Side-chain changes in an antibody Fv against a DUF4325 domain-containing protein

The site on this DUF4325 domain-containing protein from Campylobacterales posed a problem of mixed chemistry. Exposed hydrophobic side chains lay among acidic, basic and small polar residues, spread across helices and loops. A binder had to cover nonpolar surface without stranding the neighboring polar groups away from water or a partner.

Target sequence: MSVVRIKDFLESDFAGSRKVGEIVREDIQNKLSKRNNGVTLDFVGVNMITQSFGDEIIGIMTRVHGIAFIKHNIRLVNHNNDIKDILNYVVRYSKKHFNEDVA

Starting Fv: VH: EVKLEESGGGLVQPGGSMKLSCAASGFSFKRPLVDWVRQSPEKGLEWVAEIIRGKKRYATNYAESVKGRFTISRDDSRSVVYLQMNNLKPEDTGIYYCTGAEMLYWGQGTTLTVSS VL: DIVLTQSPASLAVSLGQRATISCRASESLPGRPGDDLNWFQQKAGQPPKFLIYAVSKLLSGVPARFSGSGSGTDFSLIIHPVEEDDTAVYFCQQESGDTPTFGGGTKLEIK

A model of the two together, with the target as the first chain:
Amino acid sequence: MSVVRIKDFLESDFAGSRKVGEIVREDIQNKLSKRNNGVTLDFVGVNMITQSFGDEIIGIMTRVHGIAFIKHNIRLVNHNNDIKDILNYVVRYSKKHFNEDVA
Amino acid sequence: EVKLEESGGGLVQPGGSMKLSCAASGFSFKRPLVDWVRQSPEKGLEWVAEIIRGKKRYATNYAESVKGRFTISRDDSRSVVYLQMNNLKPEDTGIYYCTGAEMLYWGQGTTLTVSS
Amino acid sequence: DIVLTQSPASLAVSLGQRATISCRASESLPGRPGDDLNWFQQKAGQPPKFLIYAVSKLLSGVPARFSGSGSGTDFSLIIHPVEEDDTAVYFCQQESGDTPTFGGGTKLEIK
Repeated sequence: MSVVRIKDFLESDFAGSRKVGEIVREDIQNKLSKRNNGVTLDFVGVNMITQSFGDEIIGIMTRVHGIAFIKHNIRLVNHNNDIKDILNYVVRYSKKHFNEDVA
Repeated sequence: EVKLEESGGGLVQPGGSMKLSCAASGFSFKRPLVDWVRQSPEKGLEWVAEIIRGKKRYATNYAESVKGRFTISRDDSRSVVYLQMNNLKPEDTGIYYCTGAEMLYWGQGTTLTVSS
Repeated sequence: DIVLTQSPASLAVSLGQRATISCRASESLPGRPGDDLNWFQQKAGQPPKFLIYAVSKLLSGVPARFSGSGSGTDFSLIIHPVEEDDTAVYFCQQESGDTPTFGGGTKLEIK
């Protein structure tokens, strides 16, 4: 199981940029393509994320690939309750917008 | 612990050029995002440009008002970000801040005045 | 670009009272999911300071008397109770669109 350490992309405990989230998502997707082992997202040292950051790292892939793909390939560890709440919202929103009944 | 310090501002005539520097300390060598934001009485706070270190290359983006005239660059070995500003206009007048860690850290700003 | 319109442009509030600052976006913030509406404080002679992210979440070290709320196009910053140290200009800011934009600012003075 490959590990993506979110703190490695940050200068602080705050992940507040969609642009940084894009870079993280590229790393996740690269690791998934190489080993097909799934990826663990490790939030050690991270206290705060925005919804835009969360959308980049998990929401987009949920809308493109569906929730089954996320459940199979993505693990989250060391996230606090605020991060958990944001990521749960992002995933729920993205499930509803998965392309099953509209384009 | 992160510190940002802008320099290089001053008075310049319309059509002229100026290069701003942002010296950073306390940043890691990983993928920091750095933005330039300017402030004037007329337009308030205005995002200008960003640079982030990707896997292969730096990615840059610019506000429409400066695209083609401004170039952001960085030298990670010296922990400095630059803003090259060409074909300056009076509306470019303002205080220029560099900001890092997704706008948590701001420098003190450097003043650019574009005037005849 | 998403235009953020703040109101009022300035207000004066008595010590201990409630200050309410509004920010209206020209279109619903496109952060799908989420409203990435942030608030900054700027005291005279200083750079802006980040206060609130994701509409309502306080950054570390920000006092609990600051709060944010809103959704869609309408957002508010509330300071209660107001203290002398709160004299500043307050800016909303969005990062949901392609280009980050800031509101025009609201000057808060303590009577």

All structures and binding outcomes described here were predicted by computation, and none was measured. Numbering runs sequentially along each chain, without an antibody scheme. Binder residues carry VH or VL, and residues without a chain label belong to the target. Each mutant was compared with the parent, meaning the best design up to that point.

The VH S28R/VL D36S mutant was predicted to bind far less avidly than the parent. VH S28 had hydrogen-bonded to target E11, and VL D36 to the backbone and side chain of target S52. The mutant could not be placed reliably on the target. Disruption of either polar attachment might have been responsible, and the pair was dropped.

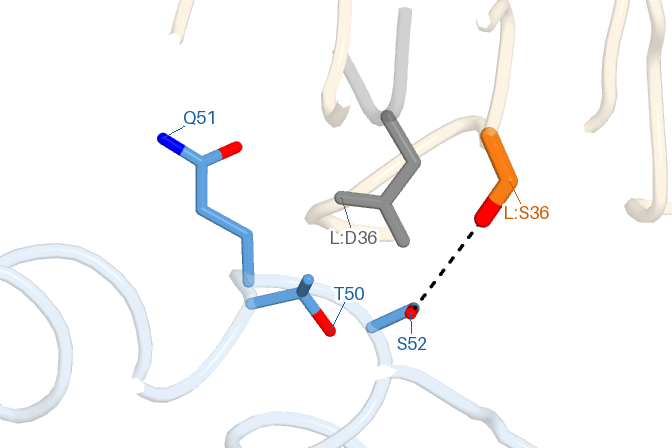
VL D36S beside target T50, Q51 and S52, with the old side chain gray, the new one orange and target residues blue. In every panel, a dashed line is a polar contact in that particular model; the text counts only contacts that most of the models share.

For VH A101V/VL P33E, the computed call was that binding went sharply down. VH A101 had rested against target E11, and VL P33 against D55, Y89, V90 and Y93. No dependable complex emerged. A glutamate beside target D55 could have been repelled, although crowding by the valine was also possible.

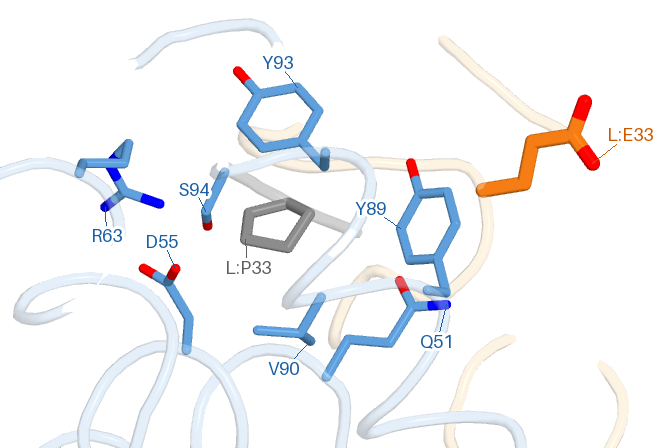
VL P33E, laid onto the parent's pose, near target D55, Y89, V90 and Y93.

VH E102I appeared in the prediction to impair binding severely. The glutamate had lain along target F14, G16 and S17, and without it the Fv found no convincing placement. A carboxylate can accept hydrogen bonds from exposed loop backbone, whereas isoleucine cannot, so this stretch probably needed a polar partner despite the nearby phenylalanine.

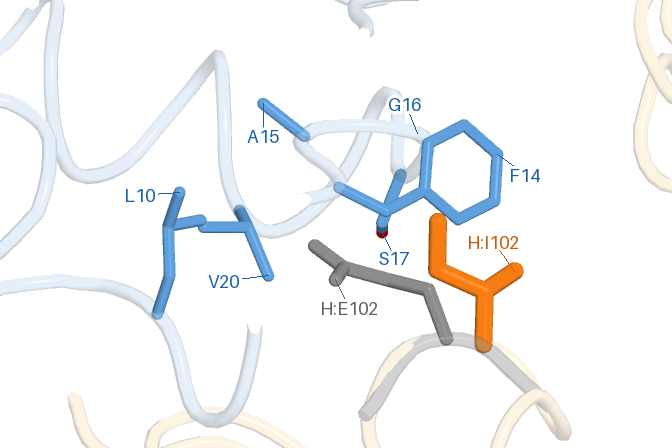
VH E102I beside target F14, A15, G16 and S17.

With VH Y105F/VL P33V made, the binder was expected to grip about as tightly as the parent. VH F105 gave up the tyrosine's contact with target S12. VL V33 still met D55, V90 and Y93, losing Y89 but adding a backbone hydrogen bond to R18, while VH E102 gained a bond to the G16 backbone. Gains and losses may have cancelled, and the parent was retained.

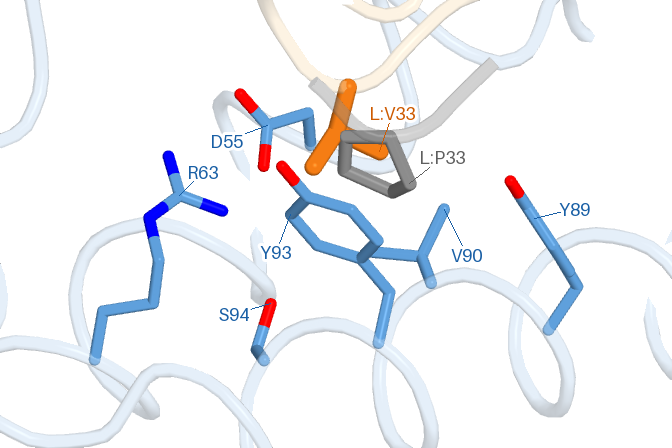
VL P33V among target D55, Y89, V90 and Y93.

In silico, the affinity of VH P32Y/VL R32I declined steeply relative to the parent. VH P32 had touched target E11, and VL R32 had leaned on Y93. The mutant's binding arrangement was uncertain. Tyrosine may have been too large for the proline's place, or isoleucine a poor substitute for the long, flexible arginine.

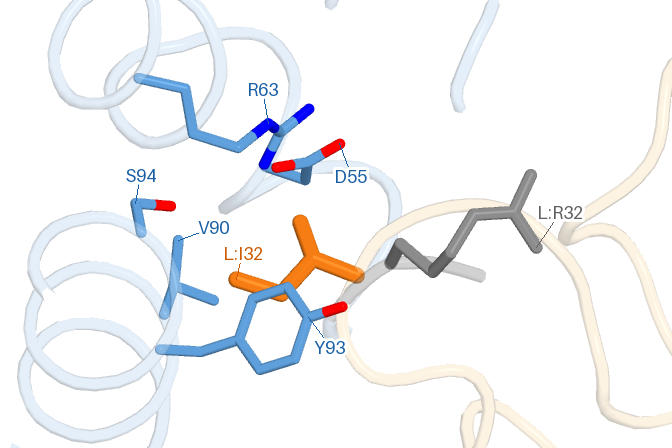
VL R32I near target D55, R63 and Y93.

VL Y53W was predicted to leave the binder much less able to bind. This framework tyrosine had fitted against target F14, M48, I49 and T50. With tryptophan there was no trustworthy model of the complex, suggesting that the patch could not accommodate the larger ring system or that the hydroxyl mattered.

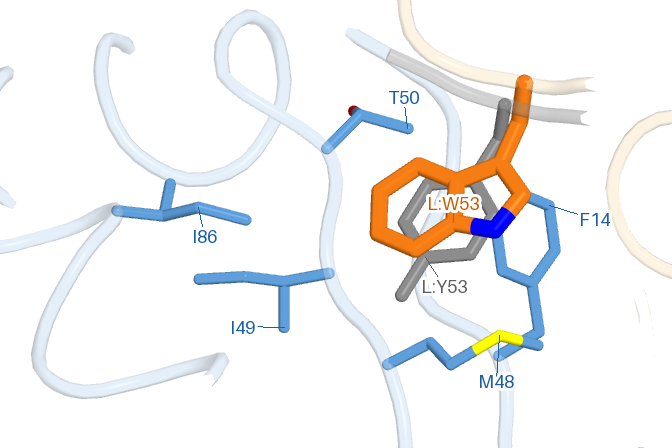
VL Y53W against target F14, M48, I49 and T50.

The VH K30R/VH E50K mutant was expected to bind far less avidly than the parent. VH K30 had only grazed target D8, but VH E50 had formed a salt bridge with K19. No clear bound orientation remained. Setting lysine against lysine seemed the likelier cause, though the charge reversal was not tried alone.

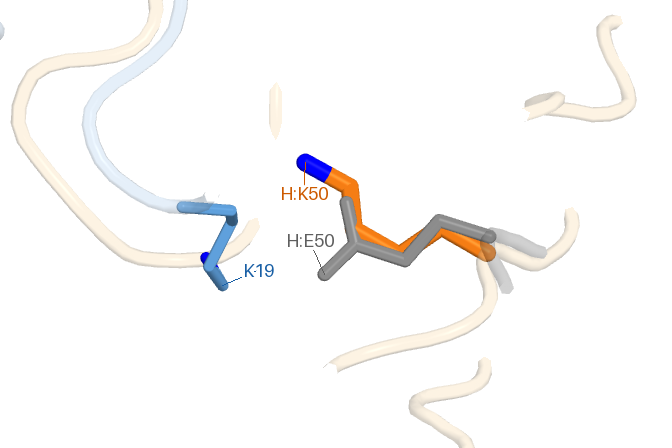
VH E50K, laid onto the parent's pose, opposite target K19.

The computed call for VH L33A/VL R32N was a large drop in binding. VH L33 had contacted target V20, and VL R32 had contacted Y93. Both replacements were shorter and may have fallen out of reach, but the mutant's placement was too doubtful to tell. The starting design remained the parent.

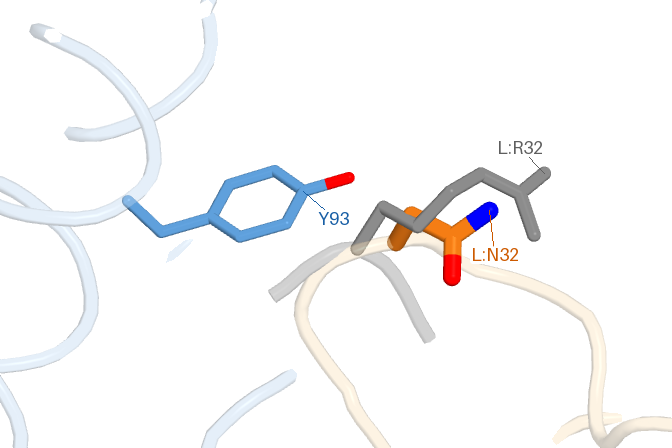
VL R32N beside target Y93.

VH K55L appeared to improve predicted binding. The lysine had merely brushed target D27, whereas leucine settled against I23, E26 and D27 on a helix. It probably suited the nonpolar surface formed by I23 and the carbon atoms of the acidic side chains, outweighing a lost contact between VH R31 and target F9. This mutant became the parent.

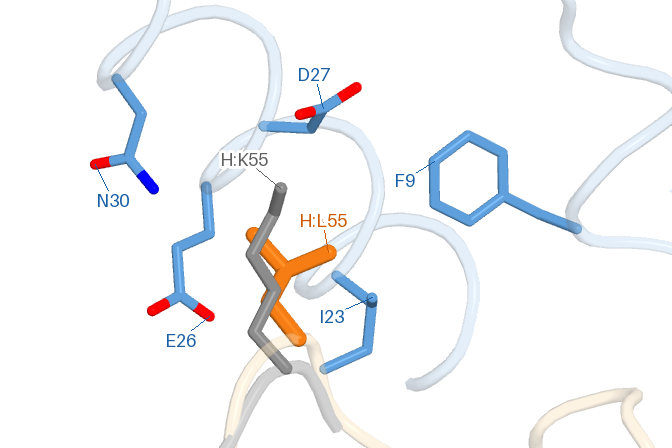
VH K55L beside target I23, E26 and D27.

Once VL L59M/VL E95S was made, the binder was modelled as gripping more tightly than the parent. VL M59 kept contact with target F14 but not M48, and VL S95 had no steady partner where the glutamate had skimmed G16. Contacts with target V90 and I86 also lapsed, so the contacts did not explain the gain. Both changes were carried forward.

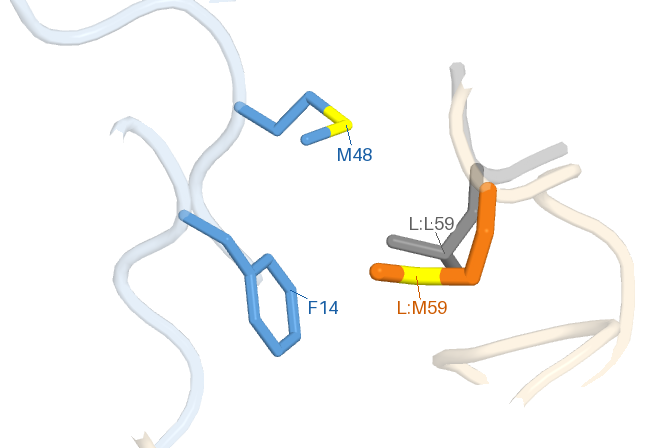
VL L59M beside target F14 and M48.

In silico, the affinity of VH S28T/VL P33I fell far below that of the parent. VH T28 hydrogen-bonded to target E11, which the serine by then scarcely reached. VL I33 kept D55 and Y93 and added Y89, V90 and a backbone bond to R18. However, VL R32 came close to the likewise positive R18, and that repulsion may have outweighed the added contacts. Neither change was kept.

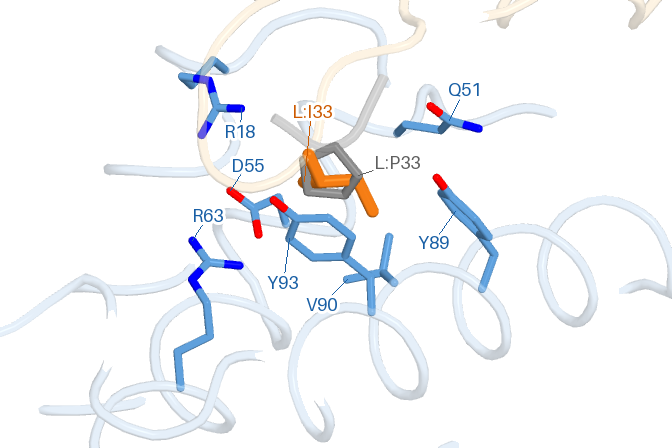
VL P33I among target R18, D55, Y89, V90 and Y93.

VH P32R/VL D36Y was predicted to leave the binder far less able to bind. The parent had VH P32 against target E11 and VL D36 hydrogen-bonded to S52, while the mutant yielded no credible complex. Either larger side chain might have crowded the interface, even with arginine offered to an acidic neighbor.

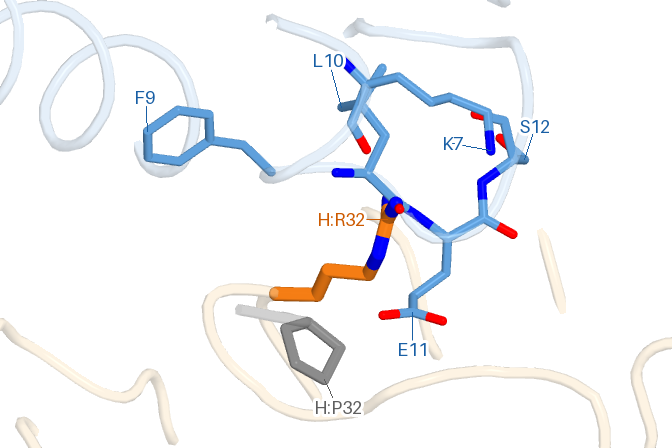
VH P32R, laid onto the parent's pose, near target F9, L10, E11 and S12.

The VH P32V/VH L104V mutant was expected to bind more avidly than the parent. VH V32 preserved the contact with target E11, and VH V104 met F14 where leucine had only glanced off S12. VL G34 regained a backbone hydrogen bond to Q51, and VL K57 its salt bridge with D82. The compact valines may have let the Fv seat better, though neither could be credited alone. Both entered the parent.

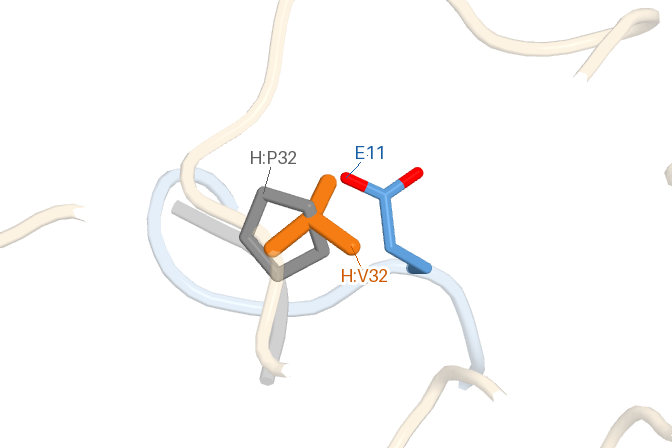
VH P32V beside target E11.

For VH L33I/VH I52D, the computed call was that binding stayed roughly flat. VH I52 had covered target K19, V20 and I23, whereas aspartate hardly reached K19. VH I33 took up contact with K19 in place of the leucine's faint touches on S17 and V20, and VH R31 gained a salt bridge with E11. These additions may have offset the lost packing. The parent was unchanged.

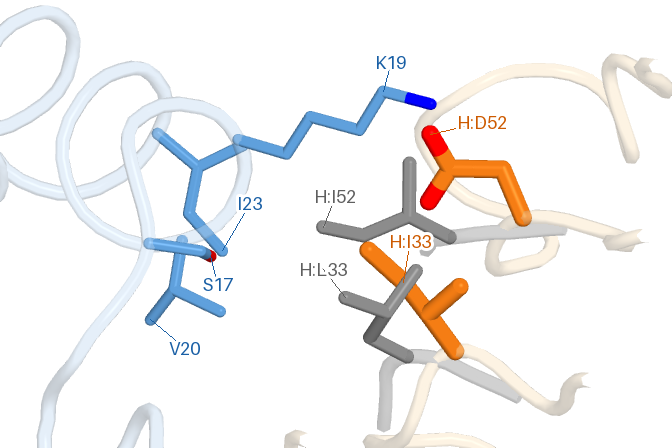
VH L33I/VH I52D near target S17, K19, V20 and I23.

VH S28M/VH L55V appeared to impair modelled binding greatly. Methionine made fuller contact with target E11 than serine had, but valine withdrew from I23 and D27 and only grazed E26. The VL links to target Q51 and D82 also disappeared. Valine was plausibly too short to reach the helix, although the methionine may have shared the blame.

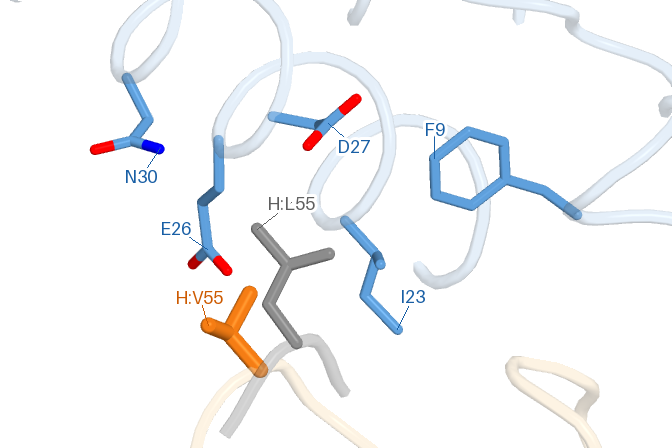
VH L55V beside target I23, E26 and D27.

With VH L55K/VL R32Y in place, the binder was predicted to grip more loosely than the parent. The restored lysine traded leucine's helix packing for light touches on target E26 and N30. VL Y32 kept the backbone bond to R18 and added contact with Y93, but VL G34 lost its bond to Q51. The decline agreed with the earlier preference for leucine, leaving the tyrosine's own effect unresolved.

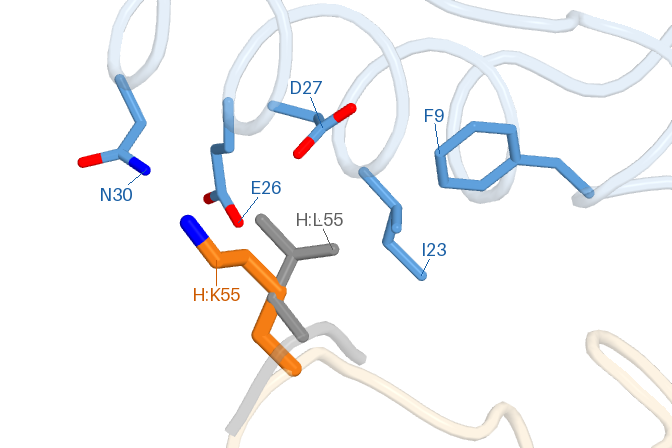
VH L55K near target I23, E26, D27 and N30.

In silico, the affinity of VL P33G dropped sharply relative to the parent. Proline had pressed against target D55 and Y93, while glycine made only marginal contact with Q51, Y89 and Y93. VL R32 lost its backbone bond to R18 and approached the positive R63. Removing the ring probably cost both packing and loop rigidity, and the change was discarded.

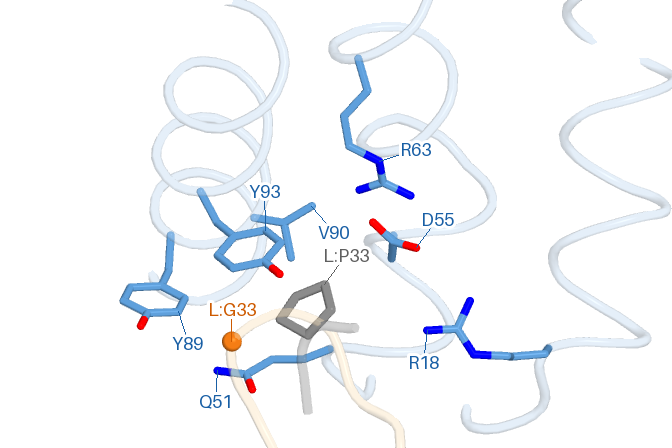
VL P33G among target Q51, D55, R63, Y89 and Y93.

The best design overall carried VH P32V/K55L/L104V and VL L59M/E95S. It was predicted to bind far better than the starting Fv, with a confidently modelled interface.

Final Fv: VH: EVKLEESGGGLVQPGGSMKLSCAASGFSFKRVLVDWVRQSPEKGLEWVAEIIRGLKRYATNYAESVKGRFTISRDDSRSVVYLQMNNLKPEDTGIYYCTGAEMVYWGQGTTLTVSS VL: DIVLTQSPASLAVSLGQRATISCRASESLPGRPGDDLNWFQQKAGQPPKFLIYAVSKLMSGVPARFSGSGSGTDFSLIIHPVEEDDTAVYFCQQSSGDTPTFGGGTKLEIK

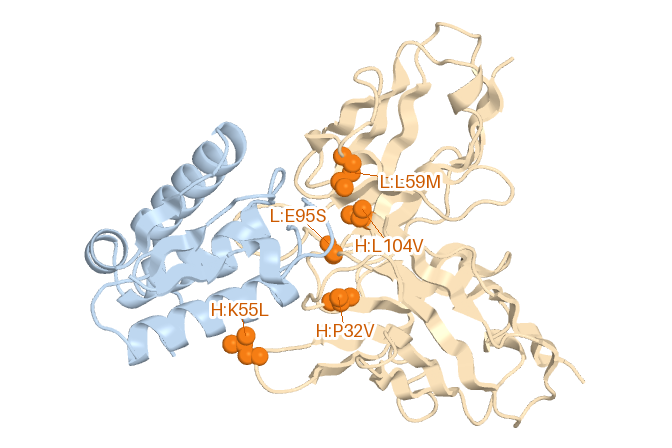
The whole final complex, with the target pale blue, the binder pale orange and side chains that differ from the start as orange spheres.

The predictions favored a binder that surrounded target F14 with nonpolar side chains, here VH V104 and VL F50, Y53 and M59, while meeting the adjacent backbone with a polar one. VH E102 filled that role, hydrogen-bonding to G16 and S17 in the final model. Along the helix bearing target I23, they favored a hydrophobic residue with the reach of VH L55, the only improvement isolated by a single change. Compact residues suited the other contacts: valine or proline at VH 32 beside target E11, and proline at VL 33 against D55 and Y93, where valine was tolerated in a paired change. The favored design also kept salt bridges from VH E50 to target K19 and from VL K57 to D82, and hydrogen bonds from VL G34 and VL D36 to Q51 and S52, respectively.

The clearest changes to avoid were isoleucine at VH 102, tryptophan at VL 53 and glycine at VL 33, each strongly disfavored alone. Paired changes argued less directly against reversing the charge of VH E50, replacing VH S28 or VL D36, shortening VH L55, putting a bulky residue at VH 32, or putting glutamate or isoleucine at VL 33. Extra contacts did not ensure better predicted binding, particularly when the binder also brought a positive charge close to one of the target's arginines.